# Fitting a minibinder to an MmcQ/YjbR family protein

How does a small helical binder cover a surface where greasy side chains lie among charged and polar ones? Burying hydrocarbon pays, but stripping water from a polar group costs energy unless it finds a new partner. That was the problem posed by our target, an MmcQ/YjbR family DNA-binding protein from Chitinophaga.

The target: MSLPEVQEVAHWGNPAFRTKRKIFVTLREKELQANFGFTPEEQAAFCGADSKSFVPVEGGWGRQGWTTVNLEKISEKMLVNALQSAWYNAAPPKLQAAFREKLE

The starting binder, 87 residues long: QSAGFSRRNARETFLRILRKPLEESLEPAFIIFLIRDVLRFLRERGASDREVAEALAVIILIFETEEGRRALYELYRRYLRARARAR

Modelled complex:
Amino acid sequence: MSLPEVQEVAHWGNPAFRTKRKIFVTLREKELQANFGFTPEEQAAFCGADSKSFVPVEGGWGRQGWTTVNLEKISEKMLVNALQSAWYNAAPPKLQAAFREKLE
Amino acid sequence: QSAGFSRRNARETFLRILRKPLEESLEPAFIIFLIRDVLRFLRERGASDREVAEALAVIILIFETEEGRRALYELYRRYLRARARAR
Repeated sequence: MSLPEVQEVAHWGNPAFRTKRKIFVTLREKELQANFGFTPEEQAAFCGADSKSFVPVEGGWGRQGWTTVNLEKISEKMLVNALQSAWYNAAPPKLQAAFREKLE
Repeated sequence: QSAGFSRRNARETFLRILRKPLEESLEPAFIIFLIRDVLRFLRERGASDREVAEALAVIILIFETEEGRRALYELYRRYLRARARAR
């Protein structure tokens, strides 16, 4: 079973992935980049851990946590962490609560 | 070595990752909650933005190894139980 409620859509001619709540990642294949919908806290963590791969988007979107990822530099393990984190932020509240309950 | 994503490889890589079974890992929820709790703890004690970013980055780097993930998972669960008793 895949990550729940993920759909692929087109976003200005590029692949993007969303839940029914919102898009959480867009792929800019020509530039070998992707934009990730992180929280500001996640953005700080990923940028700090791998500043060569993660750079805040400019302006208000970046201040809200949107982050550009350089796909040429990011490791696959880091990419998995980033995708799952962005997905979690877009997941429905009931599903977020279910994950929290499994931790405790 | 950095991952060499081609235009055709990147989309397929995202699809493979996003199709992983939910039941195989609690890691997404764990790291998210850990980051939020650590951030709150540090902010309450006056840590600078730089100090917070460095601490969270170390957590993510430790999380990339299997041994580090297990250690953080165990410590965080102990923290959650201790926090619940204090309330």

Every structure and binding outcome here was predicted by computer, and none came from an experiment. A script chose the edits, applying each set to the best design so far.

## 1. S2Y/A10I/R36L

The S2Y/A10I/R36L variant's predicted binding paralleled that of the start. In the binder's first helix, I10 reached beyond target L27 to E29, L32 and L71, while binder Y2 and L36 found no lasting partners. The wider contact brought no net gain, and the start stayed.

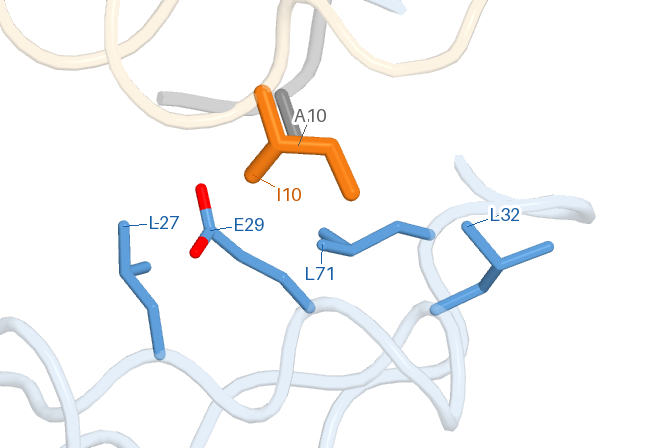
A10I near target L27, E29, L32 and L71, with the old side chain gray, the new one orange and target residues blue. These views use one predicted model apiece and draw its polar contacts as dashes; some don't hold up in repeat predictions, and the text doesn't count them.

## 2. S2N/L22P

For S2N/L22P, the prediction was a neutral change. Binder position 2 let go of target K73, and position 22 lost target F99 and a backbone hydrogen bond to M1. Those contacts appeared dispensable.

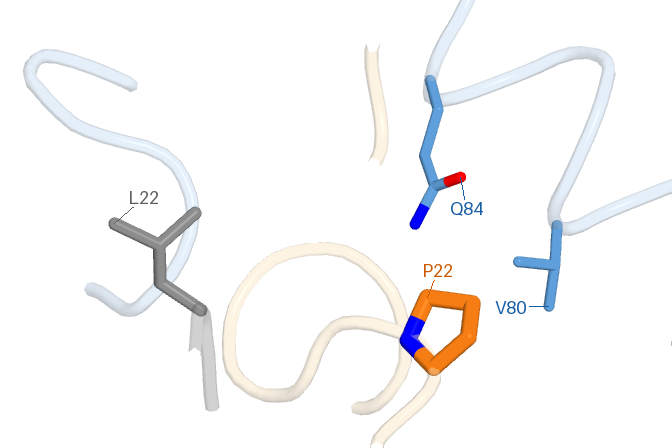
L22P near target V80 and Q84, with the old binder laid onto the new pose.

## 3. S25R/R83V

On S25R/R83V, the computed call was no difference. V83 removed a positive charge near target R100, and R25 grazed target Q84 and W87. Any relief may have been offset by binder L18 losing its backbone hydrogen bond to target L3.

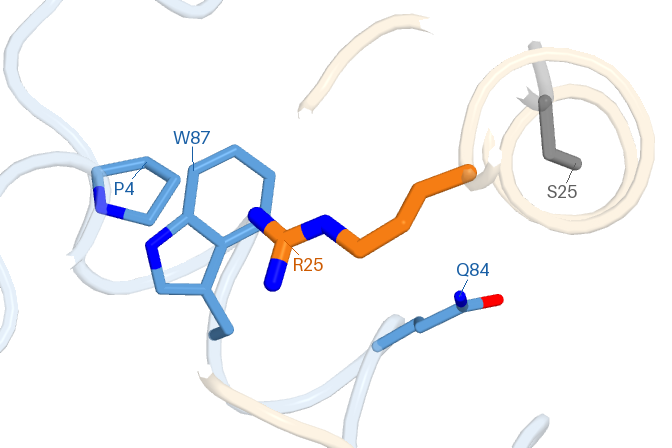
S25R beside target P4, Q84 and W87.

## 4. L15E

The L15E variant matched the start in modelled binding. Glutamate brought a like charge near target E8 but still lay against F17, so its methylenes perhaps did part of leucine's job.

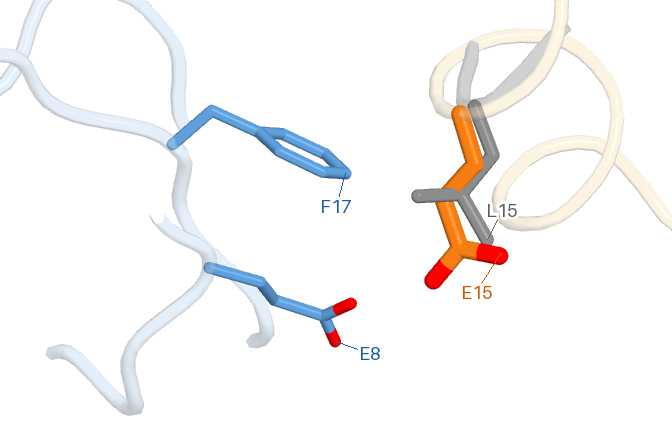
L15E beside target E8 and F17.

## 5. A10W/L22Y/L56F

A10W/L22Y/L56F amounted to a neutral change in predicted binding. Each ring reached further: W10 added target L71, Y22 added target P4 and W87, and F56 added target F46 and A49. Touching more residues was not enough to displace the start.

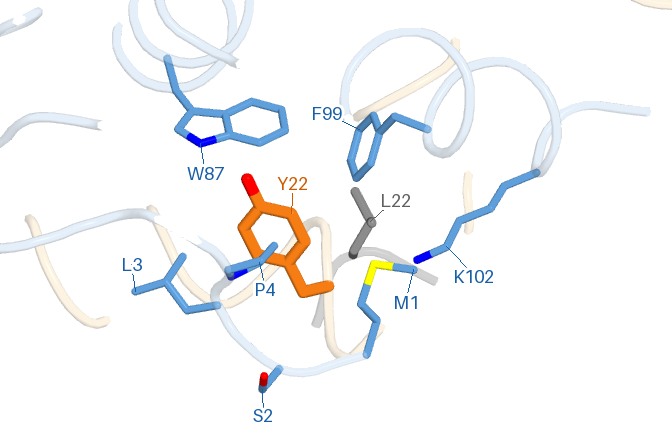
L22Y among target M1, P4, W87 and F99.

## 6. I35R

On I35R, the computed call was far better. Isoleucine, in the first helix, had only brushed target A45. Arginine formed a salt bridge with target E42, lay against F46 and hydrogen-bonded to N81 and S85. Notice how the chemistry seemed to fit: a long stalk for the ring, and a charged tip for the polar groups around it. I35R was carried forward.

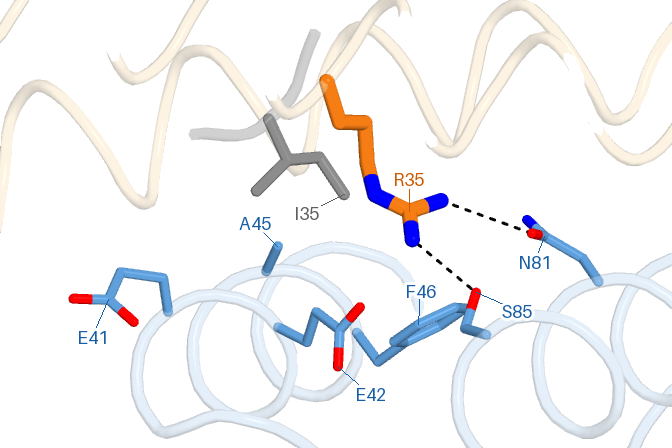
I35R among target E42, F46, N81 and S85.

## 7. R11H/Y76Q

The R11H/Y76Q variant's predicted binding underperformed the best design so far. H11 replaced a salt bridge to target E8 with a hydrogen bond, Q76 remained marginal, and binder R35 lost target E42 and F46. Weaker charge pairing may have contributed, though neither edit was tested alone.

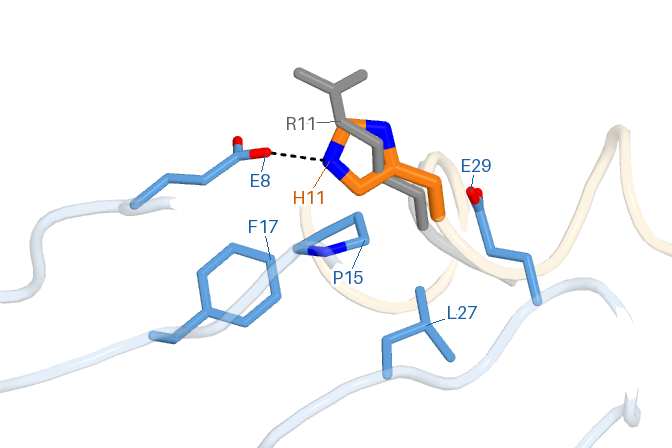
R11H beside target E8, P15 and L27.

## 8. F5Y/F14Q/S25M

For F5Y/F14Q/S25M, the prediction was a large setback. The binder could not be placed reliably, so we had only the old contacts to go on. F14 had filled a hydrophobic pocket including target F17, L27, F36, L79 and L83. Polar glutamine there was the likeliest culprit, although F5 had also rested on target leucines.

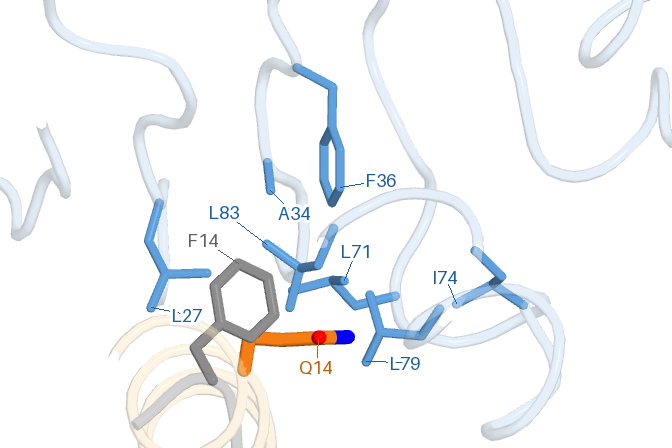
F14Q laid onto the earlier design's pose, among target L27, F36, L71, L79 and L83.

## 9. K20H/A53L

On K20H/A53L, the modelled call was worse. H20 lost lysine's backbone hydrogen bond to target L3, while L53 met target A44 just as alanine had. These contacts did not clearly explain the decline.

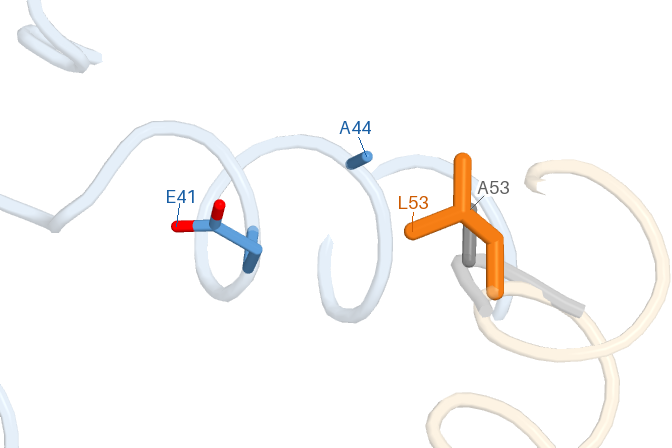
A53L beside target E41 and A44.

## 10. S2F/R35S/I60W

The S2F/R35S/I60W variant fell far below the best design so far in predicted binding. F2 gained target L71, E76 and L79, and W60 traded target A45 for N81. But S35 kept none of arginine's partners, a loss that plausibly outweighed any new packing.

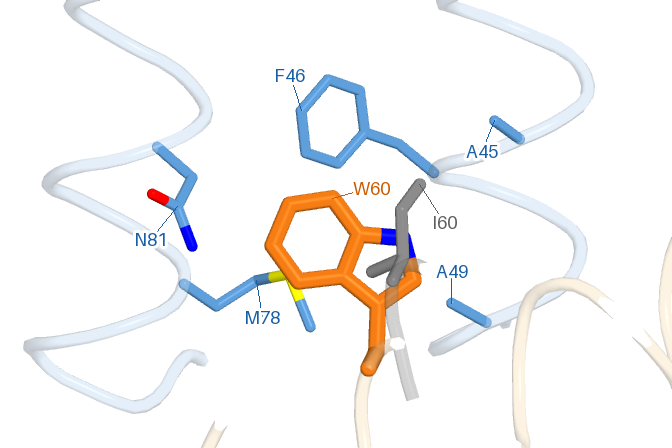
I60W among target A45, F46, A49, M78 and N81.

## 11. P21A/F33L/I60V

P21A/F33L/I60V came out as a large computed setback. The pose shifted, and A21 met target V80, L83 and Q84. L33 lost target F99, while the shorter V60, in the second helix, lost target A45 and F46. Underfilling that patch was one possible cause.

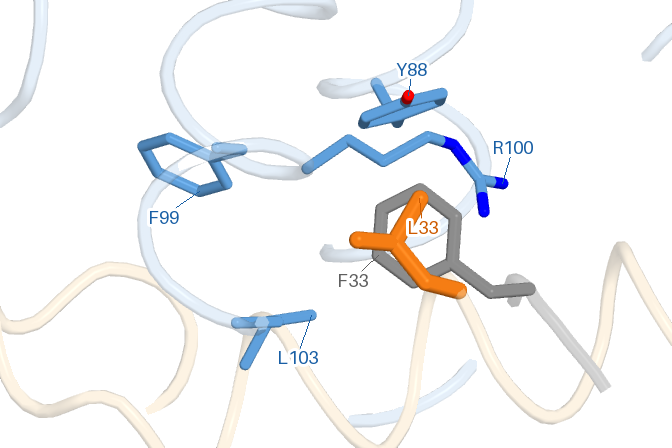
F33L among target Y88, F99, R100 and L103.

## 12. R35T

On R35T, the predicted call was far worse. Threonine held none of target E42, F46, N81 or S85, presumably for want of reach and charge. Here a single edit isolated the value of arginine.

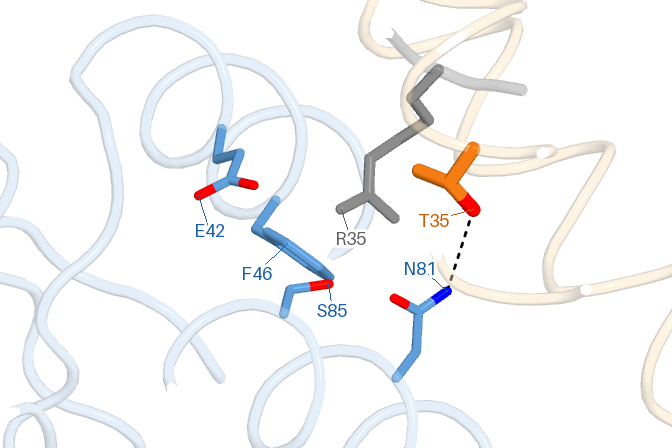
R35T with target E42, F46, N81 and S85.

## 13. F14V/Y76F

The F14V/Y76F variant's modelled binding trailed the best design so far by a wide margin. V14 kept target F17, L27 and L83 but lost the rest of the pocket. Since binder Y76 had hardly engaged the target, the likely lesson was that this pocket needed bulk as well as greasiness.

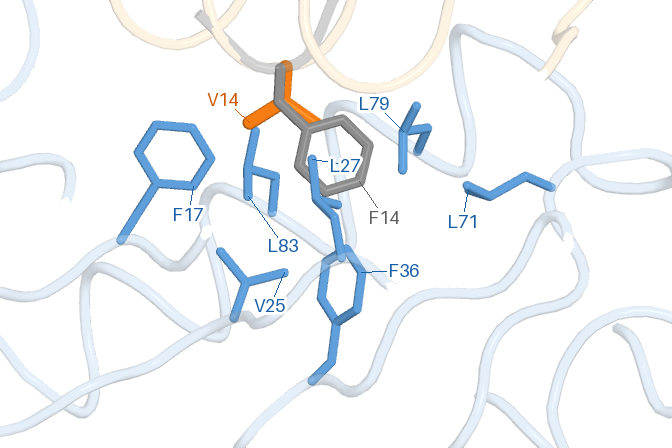
F14V among target F17, V25, L27, F36 and L83.

## 14. S2P/D49R/E64S

For S2P/D49R/E64S, the prediction was a setback. Binder positions 2 and 49 made little or no contact either way. E64, however, had hydrogen-bonded to target S75 and the backbone of M78, at the start of a helix, where a carboxylate is often welcome. Serine lost both bonds, a plausible cause.

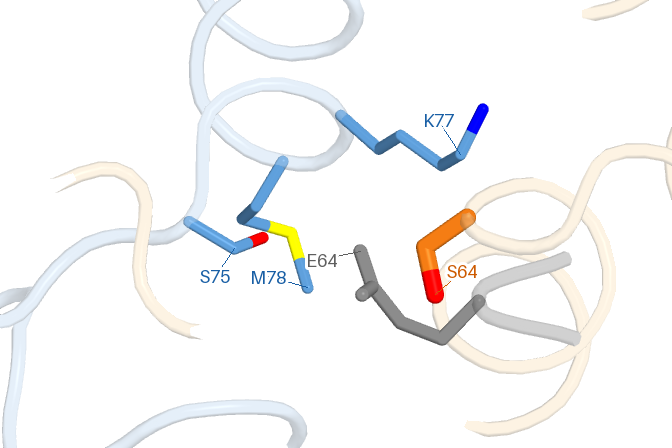
E64S beside target S75, K77 and M78.

## 15. Q1L/A57L

On Q1L/A57L, the computed call was far worse. Binder position 1 stayed off the target. A57 had nestled against target A45, G48 and A49, whereas leucine kept only A49, suggesting that the helices met too closely for a larger side chain.

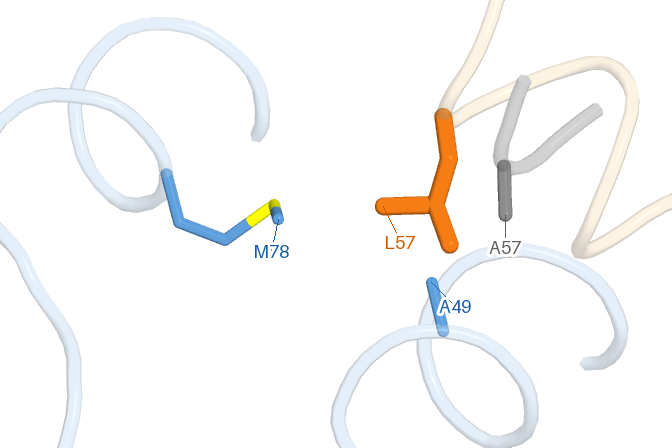
A57L near target A49 and M78, with the old binder laid onto the new pose.

## 16. R40P

R40P was a large setback in predicted binding. It removed a like charge near target R100, which you might expect to help. But proline lacks a backbone hydrogen-bond donor and may have distorted the first helix: binder I32 lost target Q84, and binder R36 now approached target R100.

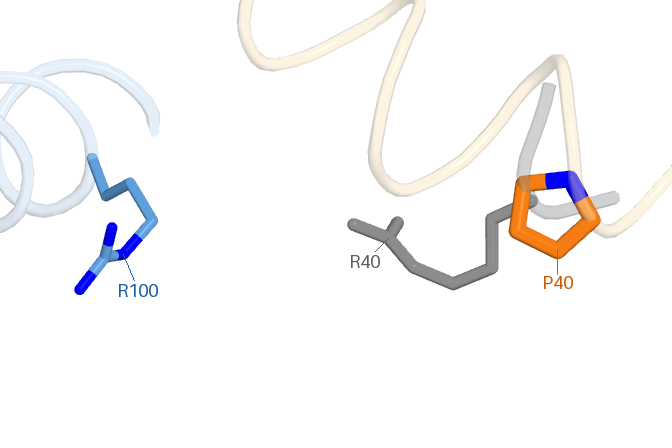
R40P near target R100.

## 17. S25A/P28G/F33L

For S25A/P28G/F33L, the prediction was an improvement. Binder positions 25 and 28 still only skimmed target Q84, and L33 kept target Y88, F99, R100 and L103. Binder R35 even lost its salt bridge, so the contacts did not explain the gain. Removing a proline may have eased the helix. All three edits were carried forward.

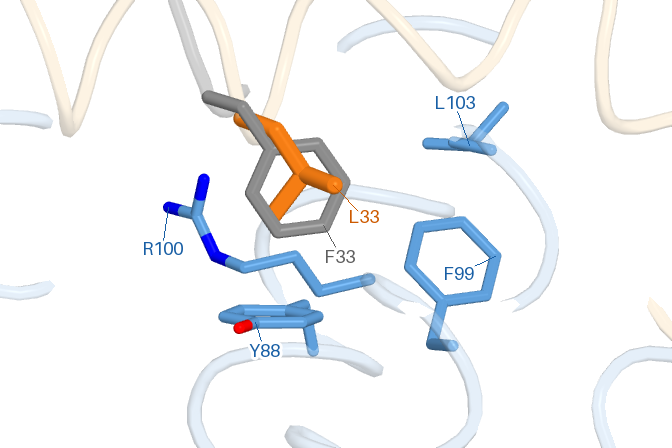
F33L beside target Y88, F99, R100 and L103.

## 18. P21A/F63A

On P21A/F63A, the computed call was better. P21 had hovered by target M1 and S2; alanine settled against target V80 and L83 and made a backbone hydrogen bond to Q84. A63 gave up target N81, and binder F14 lost part of its pocket. The reseated helix may have helped, but P21A had made the same contacts in variant 11, so it could not claim the credit alone. Both edits were kept.

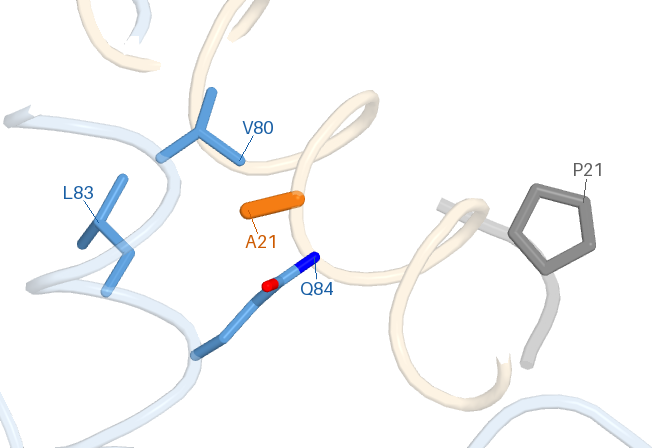
P21A beside target V80, L83 and Q84, with the old binder laid onto the new pose.

## The resulting design

Variant 18 was the best overall. It carried P21A/S25A/P28G/F33L/I35R/F63A and was predicted to bind far better than the start, with a confidently modelled interface.

Its sequence: QSAGFSRRNARETFLRILRKALEEALEGAFIILLRRDVLRFLRERGASDREVAEALAVIILIAETEEGRRALYELYRRYLRARARAR

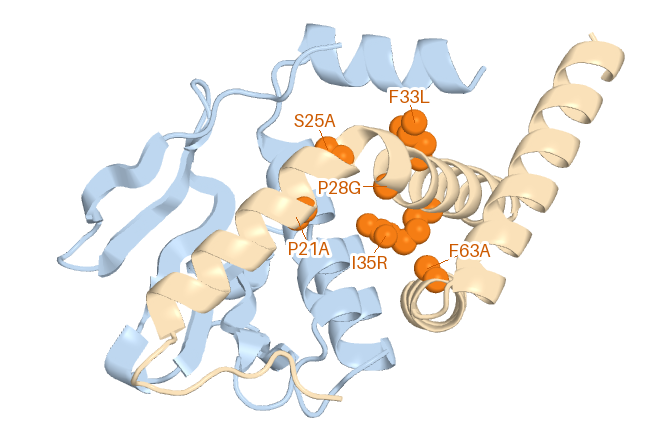
The final complex, with the target pale blue, the binder pale orange and side chains that differ from the start as orange spheres.

## What this target wanted

So what did the predictions favor? The clearest preference was arginine at binder position 35, reaching target E42 and S85; isoleucine and threonine ranked far below it. Combined edits also pointed to a large hydrophobic ring at 14, against target F17, V25, L27 and L83.

On the binder's second helix, again judging from combined edits, the predictions favored a small alanine at 57, isoleucine at 60 against target F46 and M78, and glutamate at 64 for target S75 and the M78 backbone. On the first helix, arginine at 11 paired with target E8, leucine sufficed at 33, and the best design had shed the prolines at 21 and 28.

The predictions argued against shortening binder position 35, making 14 small or polar, crowding 57 or placing proline at 40. Extra bulk at 10, 22 and 56 added contacts without any predicted gain in binding.